Client: The target is bacterial dodecin: MSQIVKVVEIMTESPKSWEDAAQKAVDKASKSLRGISSLYIQDMSAEVEKGKIVNYRINAKVTFKLE

The starting nanobody, numbered sequentially, is: EVQLVESGGGLVQAGGFLRLSCELRGSTSSDYTVAWFRQAPGKEREFVAGMIGDFPFNEFVKGRFTISRDNAKSTVYLQMSSLKPEDTAIYFCARDGDDALLKSADGYDYWGRGTQVTVSS

Modelled complex:
């Protein structure tokens, strides 16, 4: 069985964690795209204020299968 | 009722600049994610730049286009510089309430009507 897999980029942020940002990426992609099968986190970064991380950011690629 | 109203398009010569505006109307809460897409004739809408809150993401046109916002005016801007004929397209703004910026048009429920940008050589 051969499948065509497409990749789309998504950026997310979360005040909680990079893991929460990753789940938001999957959730958002799943609302808009069907057949999400994997997430590849390309970059992690954070916004820092007064010595504290206040936002966690990812740049990620989601893969999905064409129907 | 949410409306997005683009303006600032027009005809400009190569090497020139334009500033596009997207006014967000009809919302009682801050819009969280706003993106600019463009569509040339016969092509799909392609991502240009976006913001999650006040944080800009414009890596695909880095150095030429800059996104920013003015929350007091409920307006998001796309500053376009060093314009080239291949930048000719209808430019659309779109928004989403989530703190996620999907680089596919499928990720946005609210769209403006678009503003035409034409770059002559």

Consultant: All structures and binding outcomes here are computer predictions, not measurements.

Client: What does p.Leu102Ile do in the first step?

Consultant: It brings a large predicted loss. The binder's Leu102, in CDR3, rests against the target's Val8 and Ile10, and the variant has no reliable placement. Isoleucine is equally hydrophobic but branches nearer the backbone, so shape probably matters here.

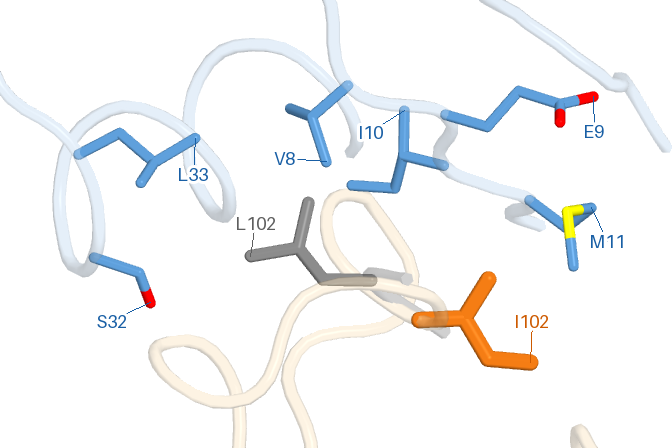
p.Leu102Ile overlaid on the parent's pose near target Val8 and Ile10, with the old side chain gray, the new orange and target residues blue. Here and below, any dashes link polar atoms that lie close in one sampled model; the description keeps to bonds found in a majority of the models.

Client: And p.Asp99Gln + p.Lys103Ala + p.Asp106Leu?

Consultant: Predicted affinity decreases sharply. In the parent's CDR3, Asp99 and Lys103 form salt bridges with the target's Lys24 and Glu9, while Asp106 hydrogen-bonds through backbone to target Ser32. The variant's pose is uncertain, and no single edit can be blamed.

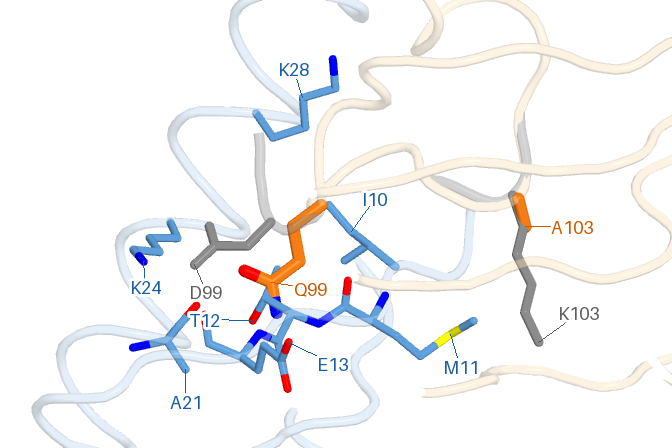
p.Asp99Gln and p.Lys103Ala overlaid on the parent's pose near target Glu13 and Lys24.

Client: What about p.Asp99Asn + p.Leu101Phe + p.Lys103Leu?

Consultant: That is predicted to bind far worse, without a dependable pose. The same salt bridges are forfeited, and a ring replaces the binder's Leu101, which lies against target Met11 and pairs with its backbone.

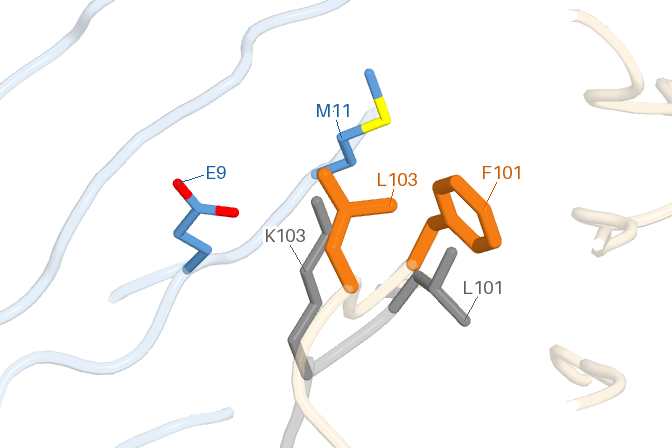
p.Lys103Leu and p.Leu101Phe with target Glu9 and Met11.

Client: Next, p.Ile52Gly + p.Asp99Pro + p.Leu101Phe?

Consultant: A large predicted loss, with no trustworthy placement. Glycine removes the CDR2 side chain covering the target's Met11, Thr12 and Glu13. Proline might also distort CDR3 where it pairs with target Glu13's backbone.

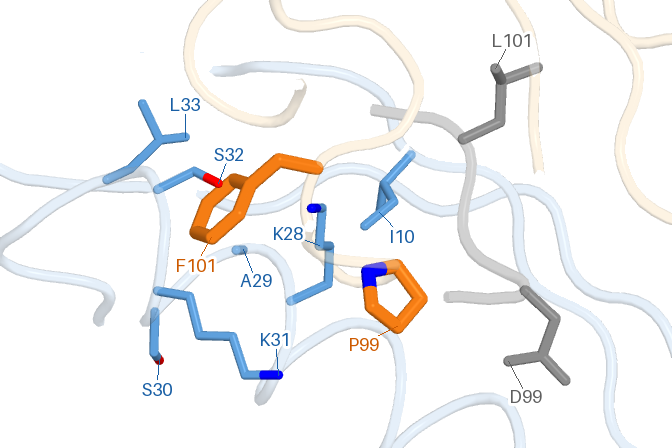
p.Asp99Pro and p.Leu101Phe overlaid on the parent's pose, with target Ile10, Lys28 and Leu33.

Client: How does p.Asp96His fare?

Consultant: It is predicted to bind much more weakly. The binder's Asp96 forms a salt bridge with Lys28 on the target's helix. The new pose is unresolved, but losing that negative charge is a plausible cause.

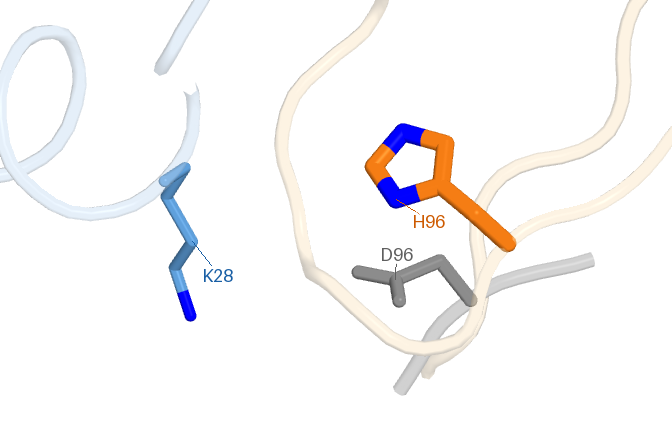
p.Asp96His with target Lys28.

Client: And p.Gly107Glu?

Consultant: Predicted affinity decreases. Gly107 in the binder's CDR3 makes a backbone hydrogen bond to target Lys28. Glutamate could complement that lysine, yet no clear pose emerges, so glycine's compactness or flexibility may matter more.

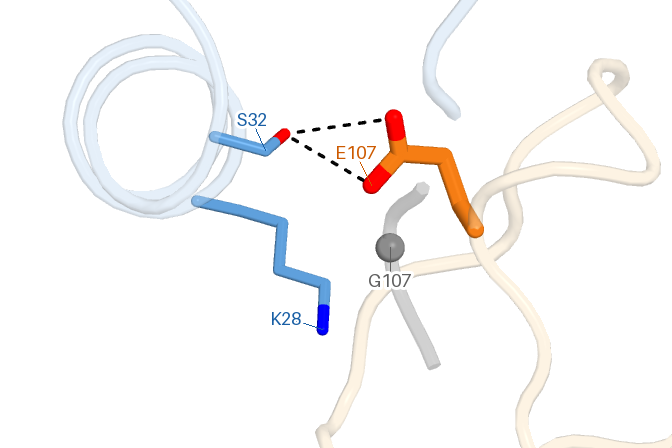
p.Gly107Glu with target Lys28 and Ser32.

Client: What happens with p.Ala100Leu?

Consultant: The predicted loss is large. The binder's Ala100 sits against target Lys28, and leucine may be too bulky beside the helix, though the variant's geometry is uncertain.

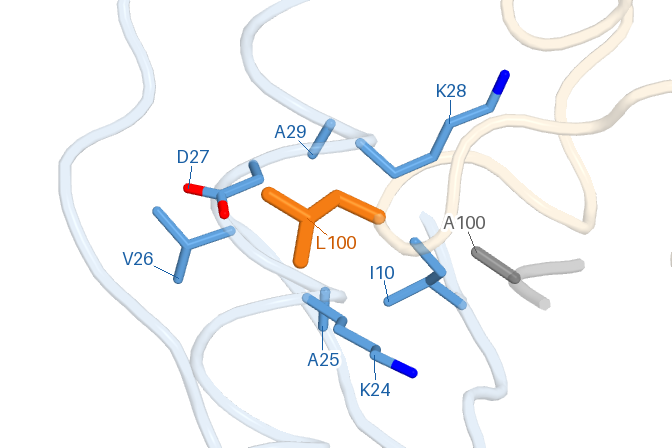
p.Ala100Leu overlaid on the parent's pose near target Lys24, Ala25 and Lys28.

Client: And p.Ser104Thr?

Consultant: It is predicted to bind much worse, with no settled pose. The binder's Ser104 only grazes target Val8, so contacts don't explain this.

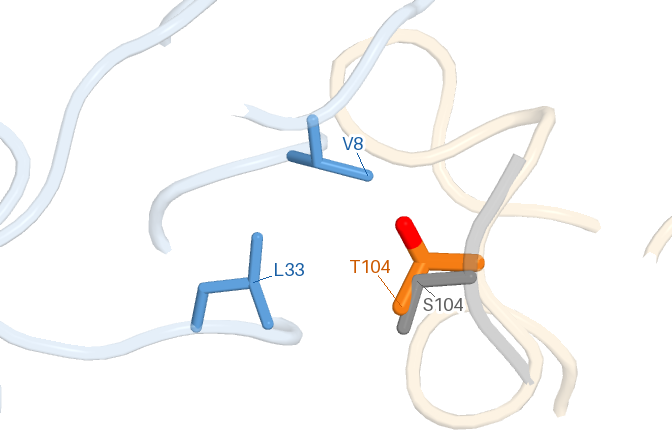
p.Ser104Thr overlaid on the parent's pose near target Val8 and Leu33.

Client: What of p.Tyr32Trp + p.Ile52Leu + p.Asp106Glu?

Consultant: A predicted loss. In the parent, CDR1's Tyr32 skims target Glu13, Ile52 covers target Met11 through Glu13, and Asp106 meets target Ser32 and Leu33. Each edit keeps similar chemistry but alters shape; without a reliable pose, their effects can't be separated.

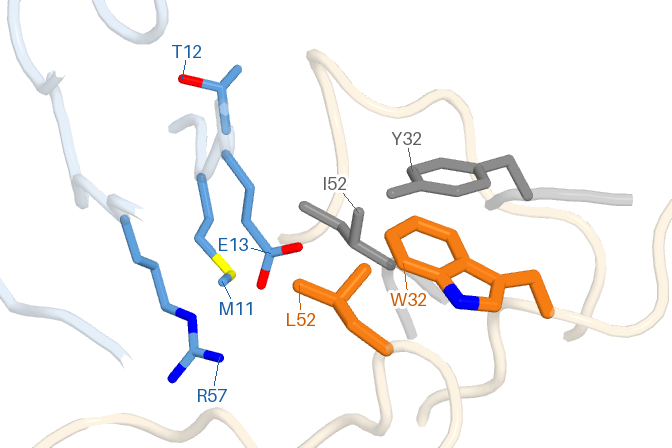
p.Ile52Leu and p.Tyr32Trp with target Met11, Thr12 and Glu13.

Client: Then p.Asp98Leu + p.Leu101Pro + p.Ser104Leu?

Consultant: Predicted affinity decreases steeply, and the placement is unclear. The binder gives up Asp98's salt bridge to target Lys31, and proline, lacking an amide hydrogen, may disrupt backbone pairing with target Met11.

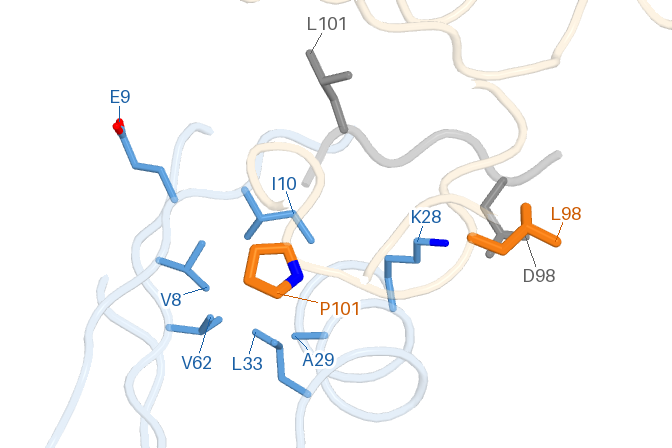
p.Leu101Pro and p.Asp98Leu overlaid on the parent's pose, with target Ile10 and Lys28.

Client: How about p.Phe57Trp + p.Lys103Ala + p.Asp106Leu?

Consultant: This is a large predicted gain, and it becomes the parent. In CDR2, Phe57 reached only target Met11, whereas Trp57 spans Glu9, Ile10 and Met11, plausibly because its broader ring covers more strand. Binder Phe55 also gains contact with Met11, and binder Glu59 no longer sits near the like-charged target Glu9.

Ala103 gives up the salt bridge and the Met11 contact but keeps its backbone bond to Glu9. Leu106 keeps the bond to target Ser32 while losing touch with Leu33. The gain belongs to the three edits together.

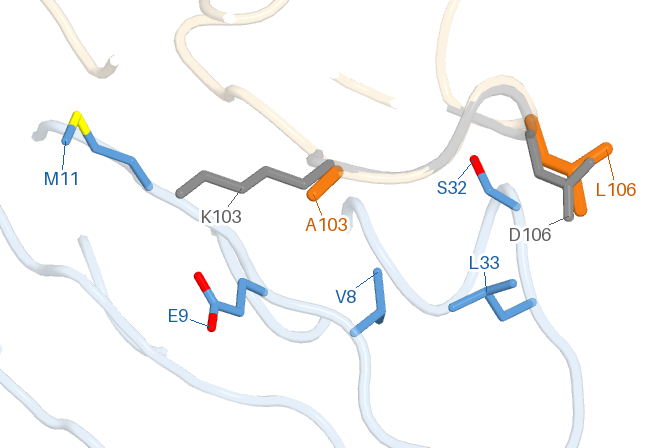
p.Lys103Ala and p.Asp106Leu with target Glu9, Met11, Ser32 and Leu33.

Client: From that parent, p.Trp57Ser + p.Asp96Tyr + p.Ala100Glu?

Consultant: It is predicted to bind far more weakly, with no credible pose. The binder loses the ring covering the target's strand and one salt bridge to target Lys28, while adding bulk beside that lysine. Any of these could contribute.

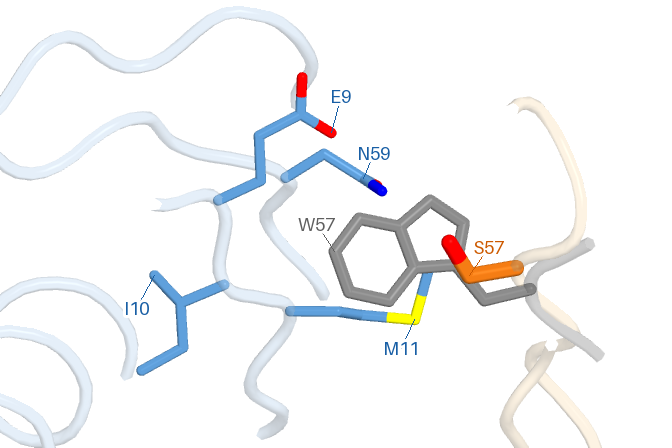
p.Trp57Ser overlaid on the parent's pose near target Glu9, Ile10 and Met11.

Client: And p.Gly107Tyr?

Consultant: A large predicted loss. As with glutamate, the pose is uncertain, reinforcing the inference that the binder's backbone bond to target Lys28 is best made by glycine.

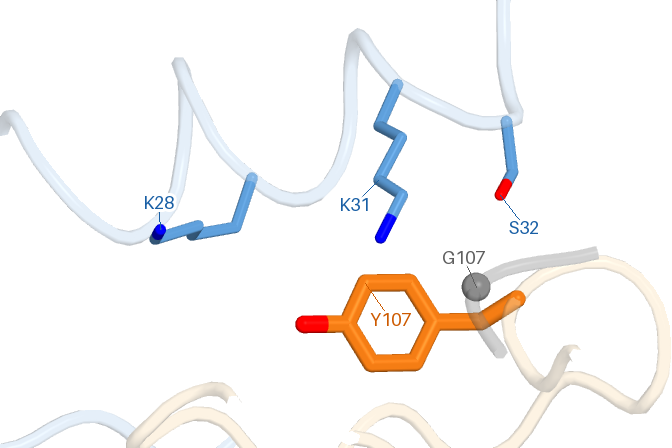
p.Gly107Tyr with target Lys28, Lys31 and Ser32.

Client: What about p.Asp96Gly + p.Ala103Leu + p.Gly107Lys?

Consultant: That is predicted to bind far worse. It removes an acid and adds a positive charge near target Lys28, which could be repulsive, and enlarges the residue beside target Glu9. No dependable pose shows which matters.

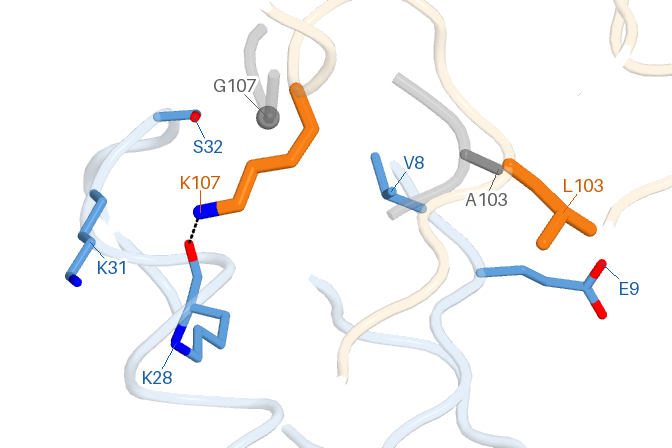
p.Ala103Leu and p.Gly107Lys with target Glu9, Lys28 and Ser32.

Client: And p.Ser104Arg?

Consultant: Predicted affinity decreases greatly, leaving the placement in doubt. Serine's faint contact with target Val8 explains little; since threonine also fares poorly, the loop's own shape may depend on this residue.

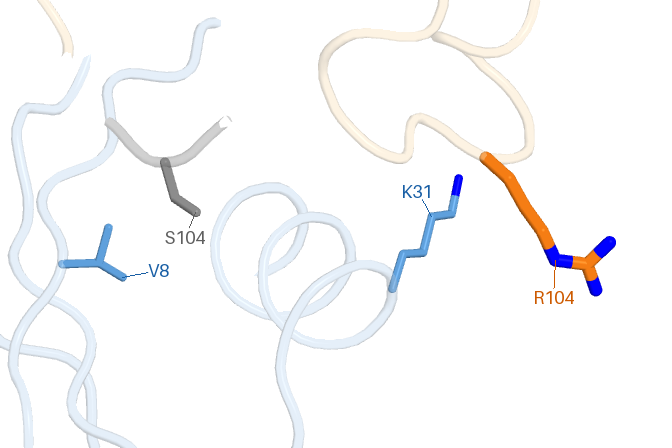
p.Ser104Arg overlaid on the parent's pose near target Val8 and Lys31.

Client: What does p.Asp99Gln do alone?

Consultant: It is predicted to bind more tightly, and becomes the parent. In the previous parent, Asp99 had come to merely brush the target's Met11 through Glu13 and Lys24. Gln99 pairs with Glu13's backbone and hydrogen-bonds to Lys24; a longer, neutral side chain may sit more comfortably between those opposite charges. Binder Tyr32 gains a hydrogen bond to Glu13, while binder Leu101 loses its packing against Met11.

This design differs from the second step's variant only by Trp57 in place of Phe57, so tryptophan makes a large predicted difference in this background.

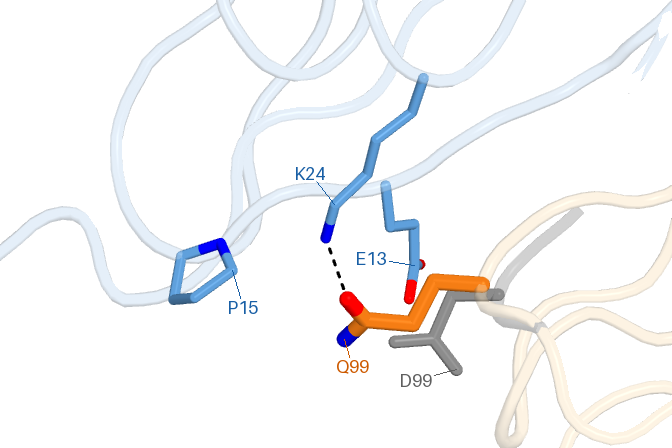
p.Asp99Gln with target Glu13, Pro15 and Lys24.

Client: Next, p.Asp98Asn + p.Ser104Asn + p.Gly107Asp?

Consultant: The result is a large predicted loss. Binder Asp107 gains a salt bridge to target Lys28, and Asn104 settles against target Val8. But the parent's Asp98 bridges both target Lys28 and Lys31, which Asn98 scarcely reaches, and binder Leu106 loses its bond to target Ser32. The new contacts apparently don't compensate.

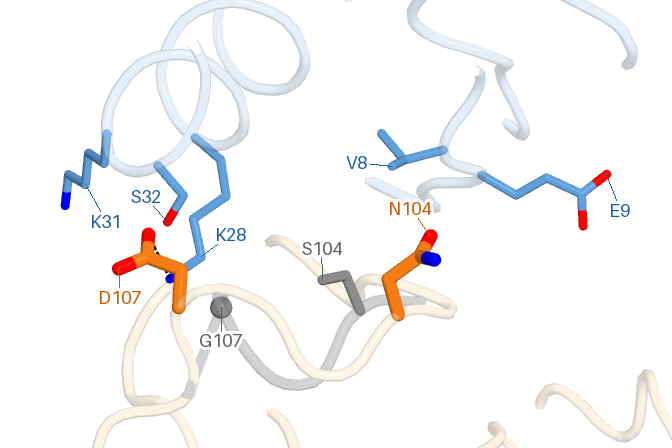
p.Gly107Asp and p.Ser104Asn with target Val8, Lys28 and Ser32.

Client: And p.Phe55Gly + p.Ser104Asn + p.Leu106Trp?

Consultant: It is predicted to bind much more weakly, with an unresolved pose. Glycine removes the CDR2 ring lying against target Met11 and Arg57, while the other edits add bulk near target Val8 and Ser32. Their shares are unknown.

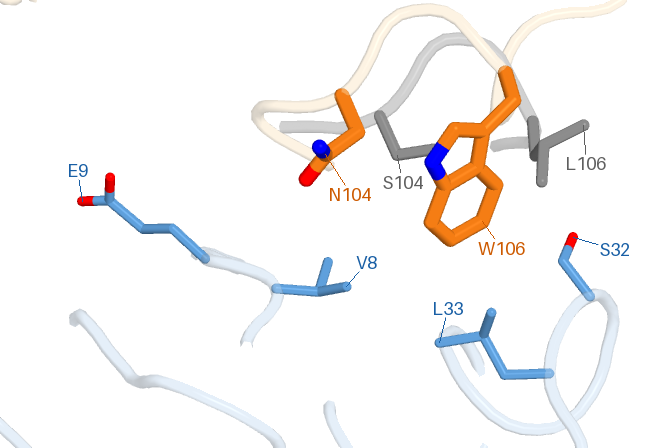
p.Leu106Trp and p.Ser104Asn with target Val8, Ser32 and Leu33.

Client: What about p.Ala103Ser?

Consultant: Predicted affinity decreases sharply. Binder Ser103 keeps alanine's contacts with target Glu9 and adds a hydrogen bond to its backbone, while binder Ser104 now rests against target Val8. These contacts don't explain the loss.

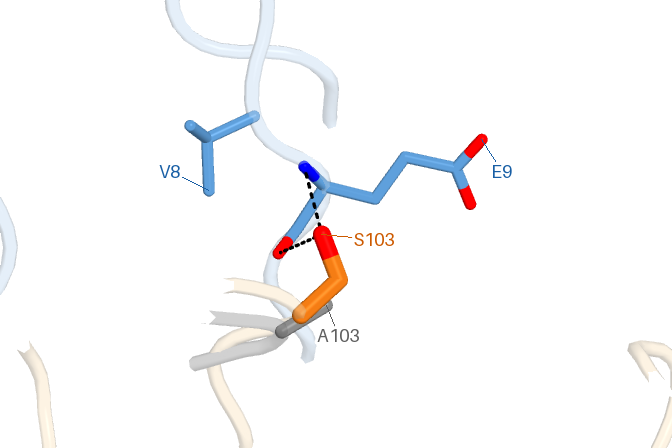
p.Ala103Ser with target Val8 and Glu9.

Client: Which design is best overall?

Consultant: The one carrying p.Phe57Trp + p.Asp99Gln + p.Lys103Ala + p.Asp106Leu. It is predicted to bind far better than the start, with moderate confidence in its interface.

Its sequence is: EVQLVESGGGLVQAGGFLRLSCELRGSTSSDYTVAWFRQAPGKEREFVAGMIGDFPWNEFVKGRFTISRDNAKSTVYLQMSSLKPEDTAIYFCARDGDQALLASALGYDYWGRGTQVTVSS

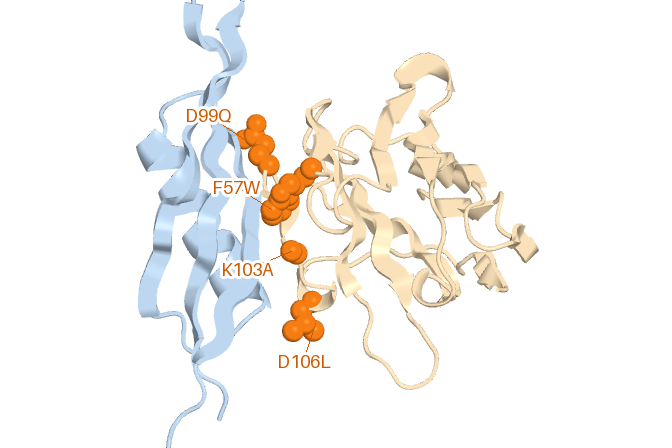
The final complex, with the target pale blue, the binder pale orange and side chains differing from the start as orange spheres.

Client: What does this target want from a binder?

Consultant: The predictions favor a CDR3 whose residues 99, 101 and 103 pair with the backbone of the target's Glu13, Met11 and Glu9. In the best design, binder position 99 is glutamine, reaching target Lys24, and 103 is alanine. Leucine at binder position 102 suits target Val8 and Ile10.

They also favor hydrophobic CDR2 cover over that strand, especially Trp57, alongside Ile52 and Phe55, although those two are only ever changed in combinations. Facing the helix, the binder's acidic Asp96 and Asp98 complement target Lys28 and Lys31, while Leu106 and Gly107 make backbone bonds to target Ser32 and Lys28.

In the binder, the predictions argue against removing those acids, enlarging Ala100, Ser104 or Gly107, placing isoleucine at 102 or serine at 103, and assuming that an extra contact means a better design.